# Computed Variants of a Nanobody Against a Zinc Ribbon Domain-Containing Protein

## The target and its site

The target is a putative zinc ribbon domain-containing protein from Methanomicrobiaceae; the sequence shown may be one domain of it. Every structure and every outcome described here was computed by a model, and none was measured in an experiment.

Target sequence: MNEQNEELFCQSCGIRIKSSDEQGTEKDGSKSPHYCSYCYMRGEFLQADITVNEMIELSAVKANKINVMPYDEAKKLNSVVIPGLKRWRE

The binder is a nanobody of 114 residues, numbered sequentially along the chain.

Starting design: DVQLQESGGGLVQAGGSLRLSCAASGSIDDLDIVGWWRQAPGKEREFVARILAGGTITLADSVKGRFTISIDSAENTLALQMNRLKPEDTAVYYCFAIRRGRYWGQGTQVTVSS

Structure prediction before any mutation:
């Protein structure tokens, strides 16, 4: 029996995906198993041309905006976490 | 849904200055990325400048030192200050924004005469 409380984190920006409305979409319109709707729609990254460092900053701003954590704290965490996410690793 | 409208384009002599503005239908401070692209006749659309949420600015190498990008939160507009203009800067300039989608303005023509 698998766990009933599975957390899904966007493999581009690191945010927790709390509902299917926050999931991104694949080219065929199906829900992405890996990416959120802020990063990934119809099989493409919306911020296709930004760097990993820019994503670290953008995601920290968003975390602070929704009161998950302070910007500086989020940026420090993101600097460790985001480079290892599927989008950014080779 | 974000609607974007550019203004401030026109004809200017080389070495002159021009300021573009982009009005957004919602709060510009809620957008993830805002910026400017341009397209010269017969060329592909080219990145000019952007601001990320949080303030990080990136400029294309071809405009560094000449162009400045900024947000006026009170007027809810994005601006591009263009100084020391060259004929090569002649293009249609497009405002763009990213927030759960990509959005473009209609474009404003900038023509730099030699």
């Amino acid at each position: 029996m698998n766990e009933q409380n599975e957390e899904l984190f966007c493999q581009s920006c690191g945010i927790r995906i709390k509902s299917s409305d926050e999931q991104g979409t694949e080219k065929d319109g199906s829900k992405s198993p890996h990416y959120c709707s802020y990063c990934y729609m119809r099989g493409e990254f919306l911020q296709a041309d930004i760097t990993v460092n820019e994503m670290i900053e953008l995601s920290a701003v968003k975390a602070n905006k929704i009161n998950v954590m302070p910007y500086d704290e989020a940026k420090k965490l993101n600097s460790v976490v985001i480079p290892g996410l599927k989008r950014w690793r080779e | 849904d974000v609607q974007l409208q550019e203004s401030g384009g026109g004809l200017v002599q080389a070495g002159g200055s021009l300021r573009l503005s982009c009005a957004a239908s919602g709060s510009i401070d809620d957008l993830d990325i805002v910026g400017w692209w341009r397209q010269a006749p017969g060329k592909e659309r080219e990145f000019v400048a952007r601001i990320l949420a949080g303030g990080t600015i990136t400029l294309a190498d071809s405009v560094k030192g000449r162009f400045t990008i900024s947000i006026d939160s009170a007027e809810n507009t994005l601006a591009l200050q263009m100084n020391r203009l060259k004929p090569e800067d002649t293009a249609v300039y497009y405002c763009f924004a990213i927030r759960r989608g990509r959005y473009w303005g209609q474009g404003t023509q900038v023509t730099v005469s030699s």

The modelled site on the target combined helical residues (D21, E22, E54, E57, L58, V61, K62, K65) with loop residues (S37, Y38, M41, E44, F45, L46, Q47, D49, I50, T51). It therefore offered acids, lysines and a few hydrophobic or aromatic side chains close together.

In the starting design, CDR1 and CDR2 lay against the helix bearing E54, L58 and K62. Binder D32 formed a salt bridge with target K62, binder R50 formed one with target E54, and binder T58 hydrogen-bonded to E54. CDR3 covered the loops: I98 contacted L46 and Q47, R99 lay against Y38 but near the like-charged K62, R100 reached D21, S37 and Y38, and R102 reached F45 and L46.

## The CDR3 base and the first CDR2 contacts

The first variant carried G101→N + R102→K. In the starting design, G101 only brushed target L46, while R102 hydrogen-bonded to the backbone of F45 and L46 and lay against L46. The binder with G101→N + R102→K was predicted to match the best design so far, which stayed unchanged. K102 kept its contact with L46 but lost the backbone hydrogen bonds, and R100 lost its bond to the backbone of D21. The contacts do not explain why these losses appeared to cost nothing.

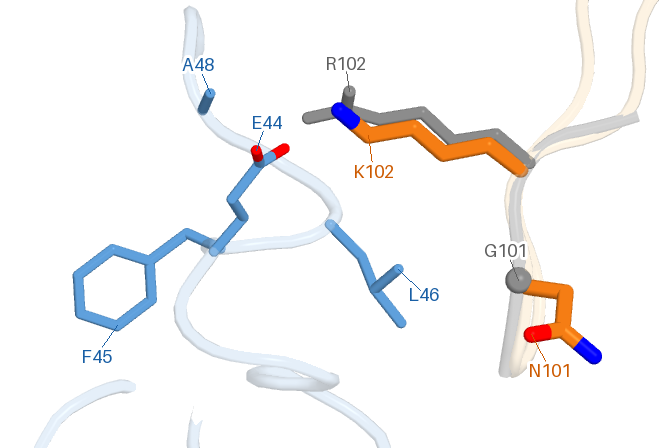
Close-up of G101→N + R102→K, with the old side chains in gray, the new ones in orange and target residues E44, F45, L46 and A48 in blue. In every panel, a dashed line is a polar contact in that particular model; the text goes by what most predictions agree on, which may be fewer bonds.

The next variant combined D29→F + R50→K. D29 used its backbone to hydrogen-bond to target K65, and R50 paired with E54 while resting on I50. The affinity conferred by D29→F + R50→K was predicted to trail that of the best design so far, which was kept. F29 retained the backbone bond and K50 retained the salt bridge, but the contact with I50 was gone, as was the packing of D32 against K62. Lysine's smaller contact surface may have contributed, though the two mutations were not separated.

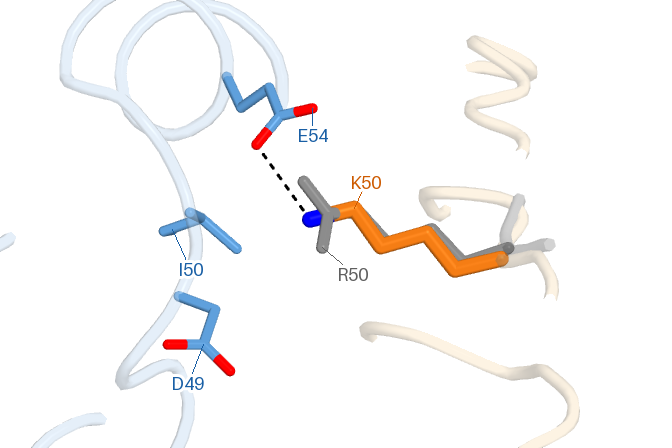
Close-up of R50→K, with target residues D49, I50 and E54.

A further variant paired A53→F + R102→M. A53 made only slight contact with target L58 and V61, whereas R102 held the F45 and L46 backbone. When A53→F + R102→M was introduced into the best design so far, predicted binding to the target declined sharply, and the earlier design was retained. The model did not settle on a placement for either new side chain. Methionine cannot replace arginine's charge or hydrogen bonds, which may have mattered, but the share due to F53 is unknown.

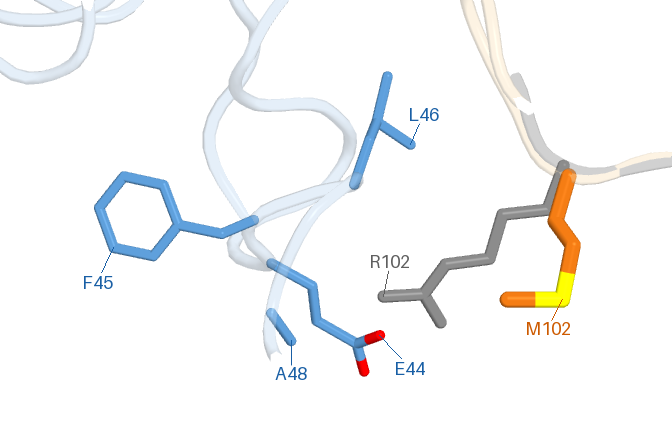
Close-up of R102→M, laid onto the earlier design's pose, with target residues E44, F45, L46 and A48.

## CDR2 at E54 and CDR1 at K62

T58→R was tested alone. T58, in CDR2, hydrogen-bonded to target E54. For the variant T58→R, the predicted affinity showed a gain, and this mutation was carried forward. R58 formed a salt bridge with E54, and R100 gained a contact with S37. A positive side chain probably suited the acidic E54 better than a neutral threonine did.

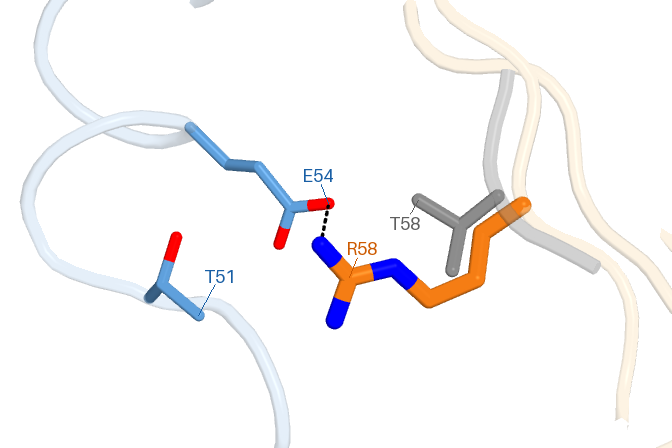
Close-up of T58→R, with target residues T51 and E54.

D32→S addressed the neighboring CDR1 contact, where D32 both packed against target K62 and formed a salt bridge with it. In the event of D32→S, affinity for the target was predicted to decrease by a large margin, so D32 stayed. S32 touched L58 instead. A new salt bridge between binder D30 and target K65 did not make up the difference. Loss of the negative charge facing K62 is the likely reason.

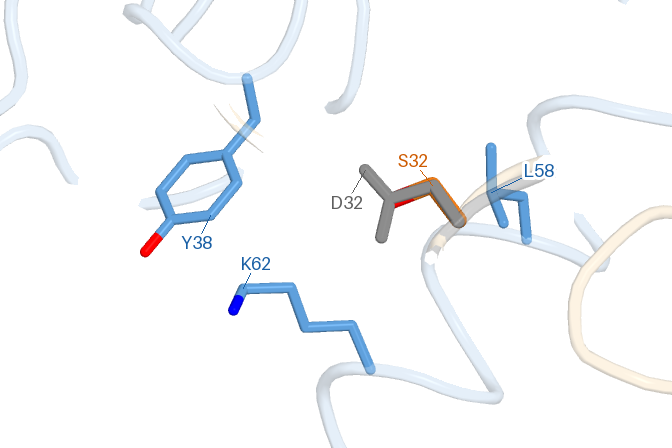
Close-up of D32→S, with target residues Y38, L58 and K62.

L52→I was a conservative swap in CDR2, where L52 lay against the target's E54. With L52→I introduced, the model showed steady predicted binding, and the best design so far was left as it was. I52 contacted I50, E54 and L58. The two side chains are similar in size and equally nonpolar, which is consistent with parity even though more contacts were listed.

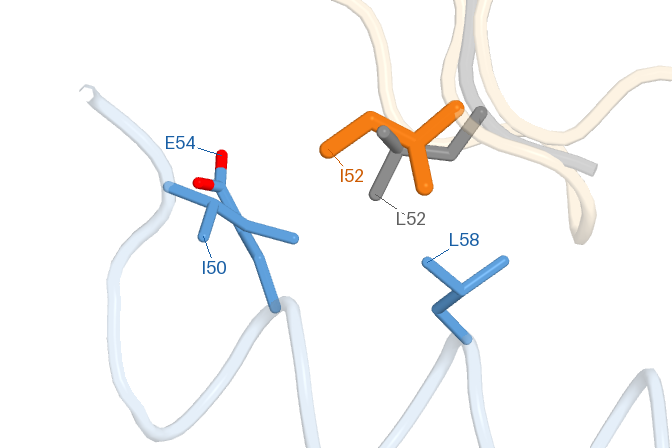
Close-up of L52→I, with target residues I50, E54 and L58.

## The hydrophobic edge of CDR1 and CDR2

The variant I33→L + A53→L altered two nonpolar positions. I33 contacted target Q47, and A53 lightly touched L58, V61 and K65. The binder with I33→L + A53→L was predicted to outbind the best design so far and replaced it. L53 now packed against L58, V61 and K62, while L33 had only a slight contact with Q47. D30 also gained a salt bridge with K65. The larger nonpolar side chain at position 53 probably helped, although the pair was not tested separately.

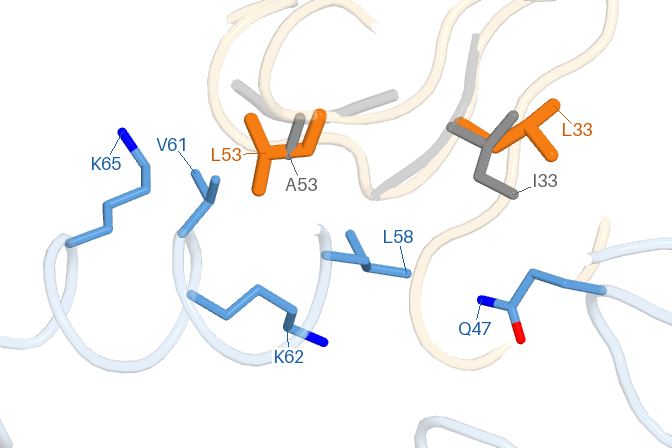
Close-up of I33→L + A53→L, with target residues Q47, L58, V61, K62 and K65.

R50→N + L53→Y followed. R50 held its salt bridge with target E54, and L53 covered L58, V61 and K62. The affinity conferred by R50→N + L53→Y was predicted to fall far below that of the best design so far, which remained in place. Neither new side chain had a reliable modelled position. Asparagine has no charge to pair with E54, a plausible part of the loss, but the effect of Y53 cannot be isolated.

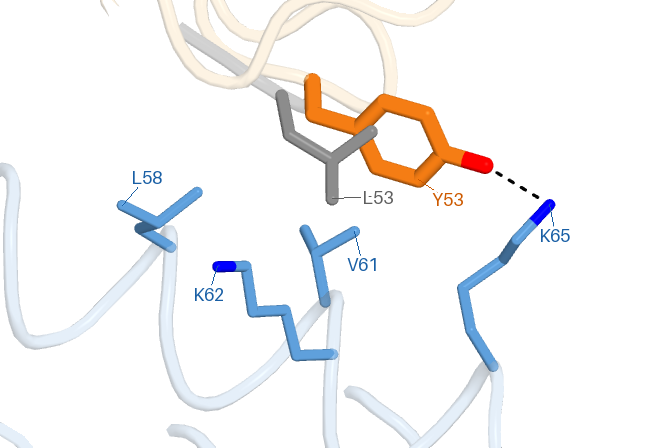
Close-up of L53→Y, with target residues L58, V61, K62 and K65.

R50→P tested position 50 by itself, again removing the arginine that paired with target E54. When R50→P was introduced into the best design so far, predicted binding declined steeply, and R50 was kept. The pose around P50 was uncertain. Proline is uncharged and restricts the backbone, so both the lost salt bridge and a disturbed loop are possible causes.

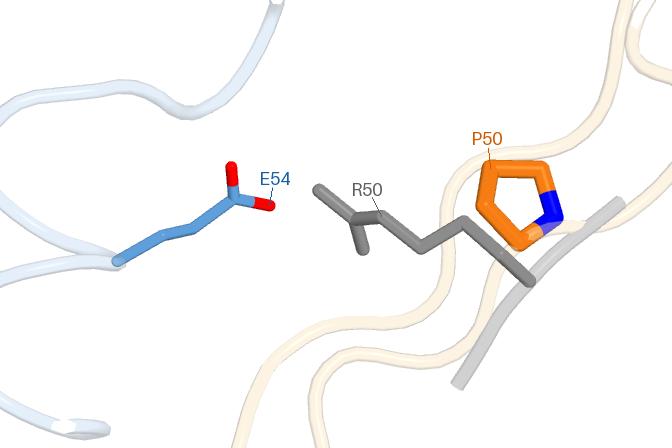
Close-up of R50→P, laid onto the earlier design's pose, with target residue E54.

## CDR3 and its neighbors in CDR1 and CDR2

I98→L + R100→H changed two CDR3 residues. I98 packed against target L46 and Q47. R100 hydrogen-bonded to S37 and to the backbone of D21, and also lay against Y38. For the variant I98→L + R100→H, a large loss of affinity was predicted, and neither mutation was adopted. L98 kept both of its predecessor's contacts, but H100 kept only Y38. The missing hydrogen bonds of R100 offer a likely explanation, although the mutations came together.

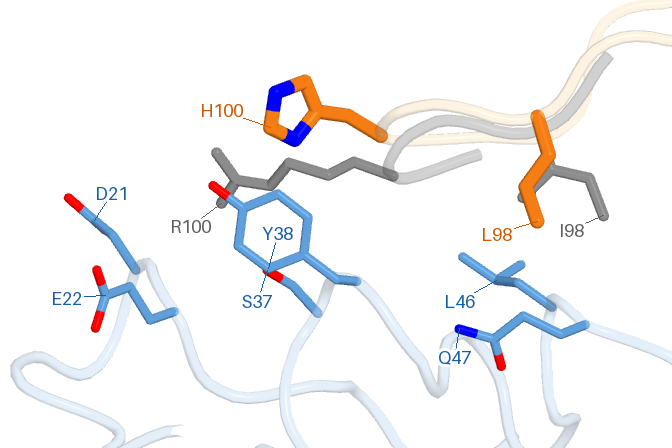
Close-up of I98→L + R100→H, with target residues D21, E22, S37, Y38, L46 and Q47.

L52→R + R100→Y joined CDR2 to CDR3. L52 rested on target I50 and E54, while R100 made its contacts with D21, S37 and Y38. In the event of L52→R + R100→Y, affinity was predicted to decrease greatly, and the best design so far stood. The model placed neither R52 nor Y100 with confidence. Tyrosine lacks arginine's positive charge, but the result cannot be assigned to one position.

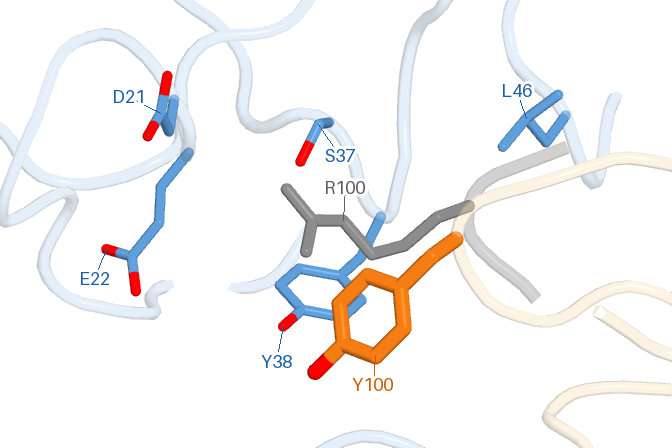
Close-up of R100→Y, laid onto the earlier design's pose, with target residues D21, E22, S37, Y38 and L46.

D32→Q + R102→M affected two charged residues. D32 paired with target K62. R102, in the design then being modified, formed a salt bridge with E44 as well as contacting F45 and L46. With D32→Q + R102→M introduced, the model showed much looser predicted binding, and both original residues were retained. No trustworthy placement emerged for Q32 or M102. Both replacements are neutral, so lost charge pairing is a reasonable inference, with the individual contributions unresolved.

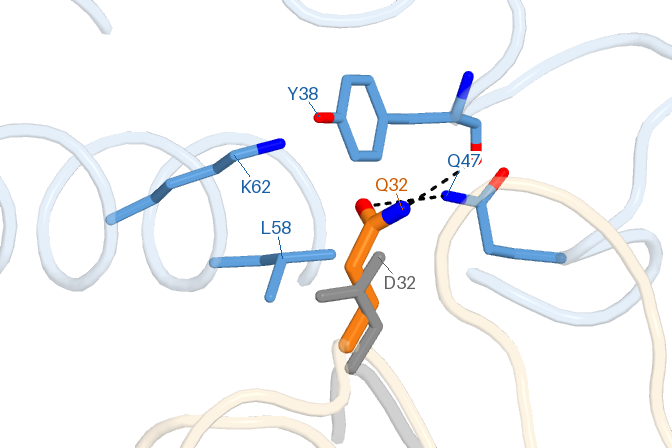
Close-up of D32→Q, with target residues Y38, Q47, L58 and K62.

L52→Y + R100→V returned to two positions already described: L52 against target I50 and E54, and R100 at D21, S37 and Y38. The binder with L52→Y + R100→V was predicted to underperform the best design so far by a wide margin, and that design was kept. The positions of Y52 and V100 were both unclear. Valine is short and nonpolar and cannot replace arginine's hydrogen bonds, but Y52 may also have contributed.

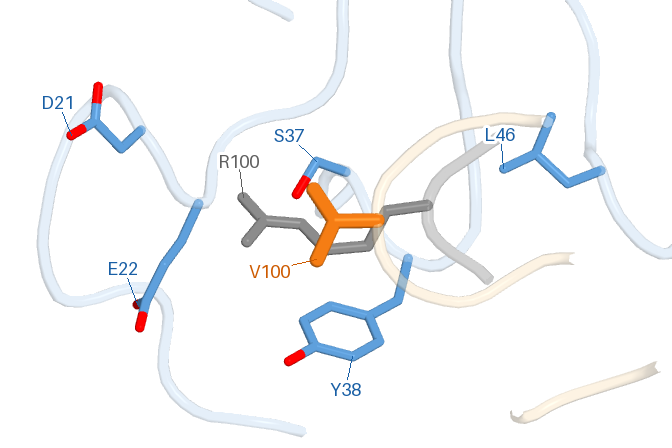
Close-up of R100→V, with target residues D21, E22, S37, Y38 and L46.

R50→K + I98→W placed a smaller cation in CDR2 and a large aromatic in CDR3. R50 paired with target E54, and I98 contacted L46 and Q47. The affinity conferred by R50→K + I98→W was predicted to trail far behind that of the best design so far, which did not change. K50 kept the E54 salt bridge and bonded to the D49 backbone, while W98 touched Y38, L46, Q47 and L58. Yet R100 lost its hydrogen bonds to D21 and S37. The bulk of W98 may have disturbed neighboring contacts, though this was not isolated.

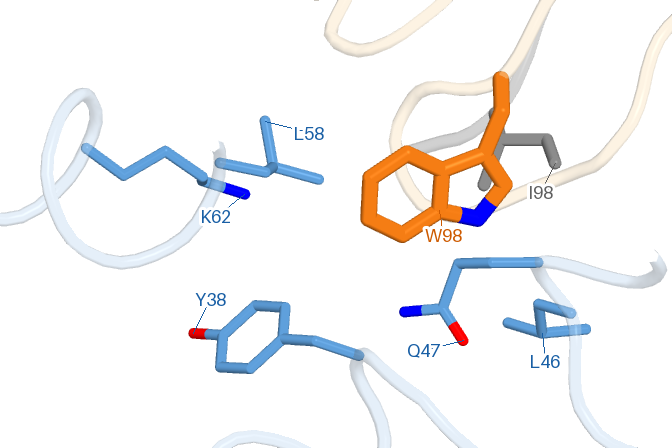
Close-up of I98→W, with target residues Y38, L46, Q47, L58 and K62.

## CDR3 at L46 and Y38, and CDR2 at E54

I98→T + R99→W altered adjacent CDR3 residues. I98 lay against target L46 and Q47, while R99 had no steady contact in the design being modified. When I98→T + R99→W was introduced, predicted binding to the target improved, and the pair was carried forward. T98 kept L46 and hydrogen-bonded to Q47. W99 packed against Y38, a plausible aromatic match. L33 regained its packing against Q47, whereas L53 lost its contact with L58.

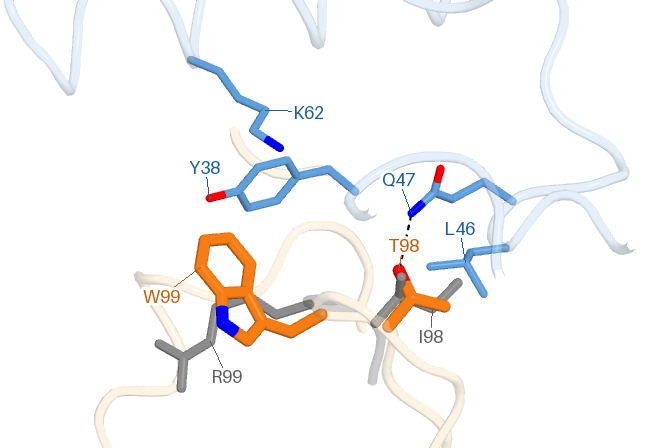
Close-up of I98→T + R99→W, with target residues Y38, L46, Q47 and K62.

R100→E reversed the charge at position 100, where R100 bonded to S37 and the D21 backbone and packed against S37 and Y38. For the variant R100→E, a large loss of affinity was predicted, and R100 was retained. E100 made only weak contacts with Y38, M41 and L46. A negative side chain was probably unfavorable near the target's acidic D21 and E22.

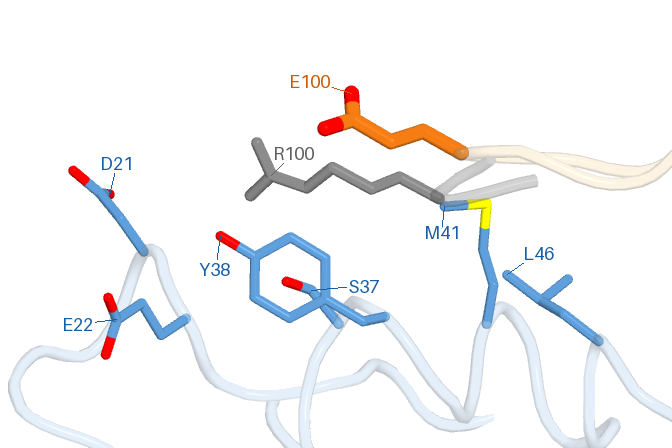
Close-up of R100→E, with target residues D21, E22, S37, Y38, M41 and L46.

R58→L + G101→S came next. R58 formed a salt bridge with target E54 and hydrogen-bonded to the D49 backbone; G101 barely reached M41 and L46. In the event of R58→L + G101→S, affinity was predicted to decrease substantially, leaving the best design so far in place. L58 of the binder had no steady target contact, and S101 only grazed L46. Contacts gained by L53 with the target's L58 and by R100 with D21 did not compensate. Losing the charge at position 58 probably mattered, but S101 was not tested apart from it.

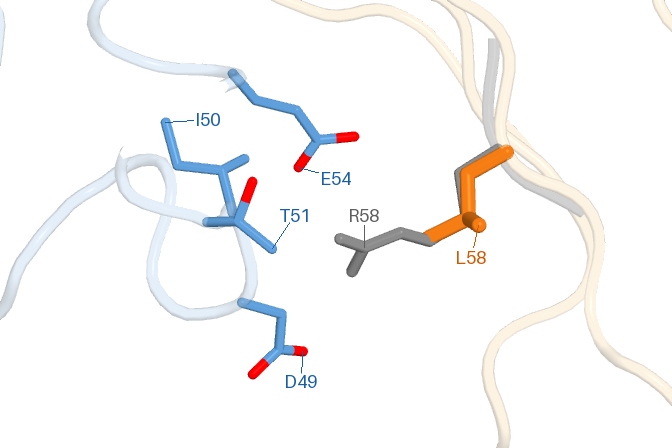
Close-up of R58→L, with target residues D49, I50, T51 and E54.

R58→F + R100→Y replaced two arginines, one serving target E54 and D49, the other D21, S37 and Y38. The binder with R58→F + R100→Y was predicted to fall well short of the best design so far, and both arginines stayed. F58 still touched E54 and Y100 still touched Y38, but the polar contacts of both arginines were gone. R50 gained contacts with D49 and I50, while D32, L33 and T98 each lost one. Aromatic surface apparently did not replace the lost charge and hydrogen bonds.

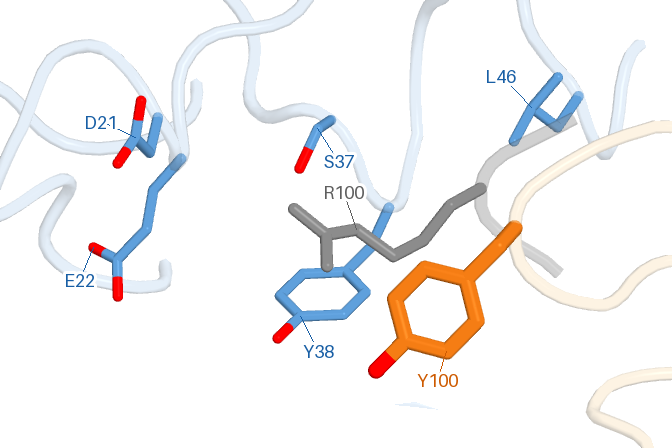
Close-up of R100→Y, with target residues D21, E22, S37, Y38 and L46.

T98→I restored isoleucine at position 98 while W99 remained. T98 packed against target L46 and hydrogen-bonded to Q47. The affinity conferred by T98→I was predicted to equal that of the best design so far, which was left unchanged. I98 packed against both L46 and Q47, and L53 regained L58. Nonpolar packing seemingly offset the lost hydrogen bond. This also suggests that W99 accounted for most of the predicted gain when positions 98 and 99 changed together.

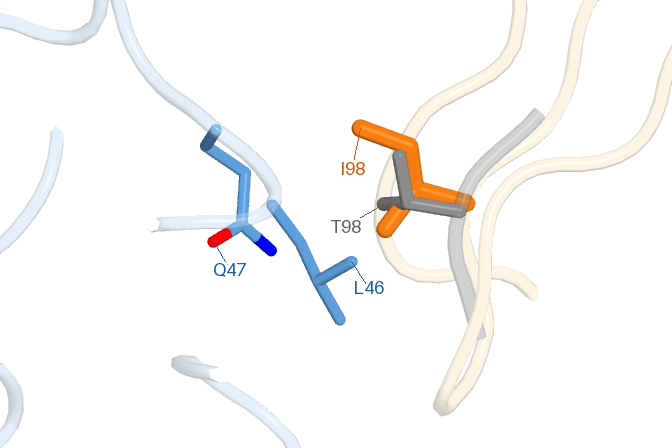
Close-up of T98→I, with target residues L46 and Q47.

## The final interface

The overall best design was the starting nanobody with I33→L, A53→L, T58→R, I98→T and R99→W. Its predicted affinity was far better than that of the starting design, and its modelled interface was confident.

Final design: DVQLQESGGGLVQAGGSLRLSCAASGSIDDLDLVGWWRQAPGKEREFVARILLGGTIRLADSVKGRFTISIDSAENTLALQMNRLKPEDTAVYYCFATWRGRYWGQGTQVTVSS

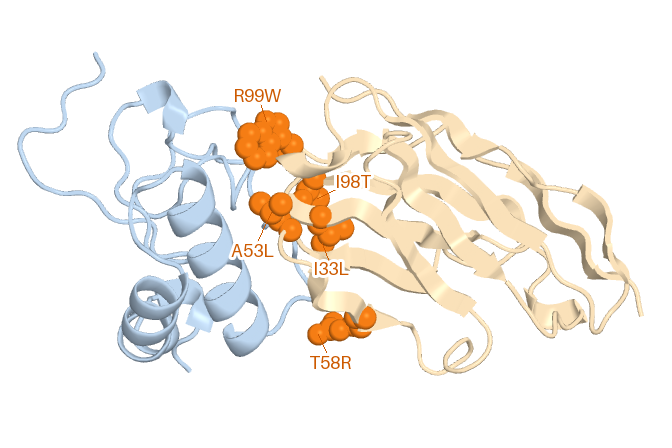
The whole final complex, with the target in pale blue, the binder in pale orange and side chains that differ from the start shown as orange spheres.

## What this target wants from a binder

The predictions favor a binder that matches the target's charges and fills the nonpolar surface between them. At position 32, an acid facing K62 was favored: serine alone was predicted to be much worse, and glutamine fared poorly in a combined variant. At position 50, arginine facing E54 was the safest choice. Proline alone brought a large predicted loss, and lysine or asparagine appeared only in weaker combinations. Arginine at position 58 added a second positive partner for E54 and improved on threonine; leucine and phenylalanine there appeared only in poor combinations.

Position 100 favored arginine, which reached D21, S37 and Y38 together. Glutamate alone was strongly disfavored, and histidine, tyrosine and valine all occurred in combinations with large predicted losses. At position 102, a positive side chain appeared preferable: lysine was tolerated alongside G101→N, whereas both combinations containing methionine did badly.

Nonpolar and aromatic contacts had their own places. Leucine at position 53 suited the edge formed by L58, V61 and K62, though its gain came together with L33; phenylalanine and tyrosine there were seen only in unsuccessful pairs. Position 52 accepted leucine or isoleucine, with larger replacements untested on their own. Tryptophan at position 99 suited Y38, while position 98 accepted threonine or isoleucine beside it.

The predictions advise against removing or reversing the charges that face K62, E54 and the D21 region. They also caution against judging a mutation by its number of contacts, since W98 touched more of the target in a variant predicted to bind far worse.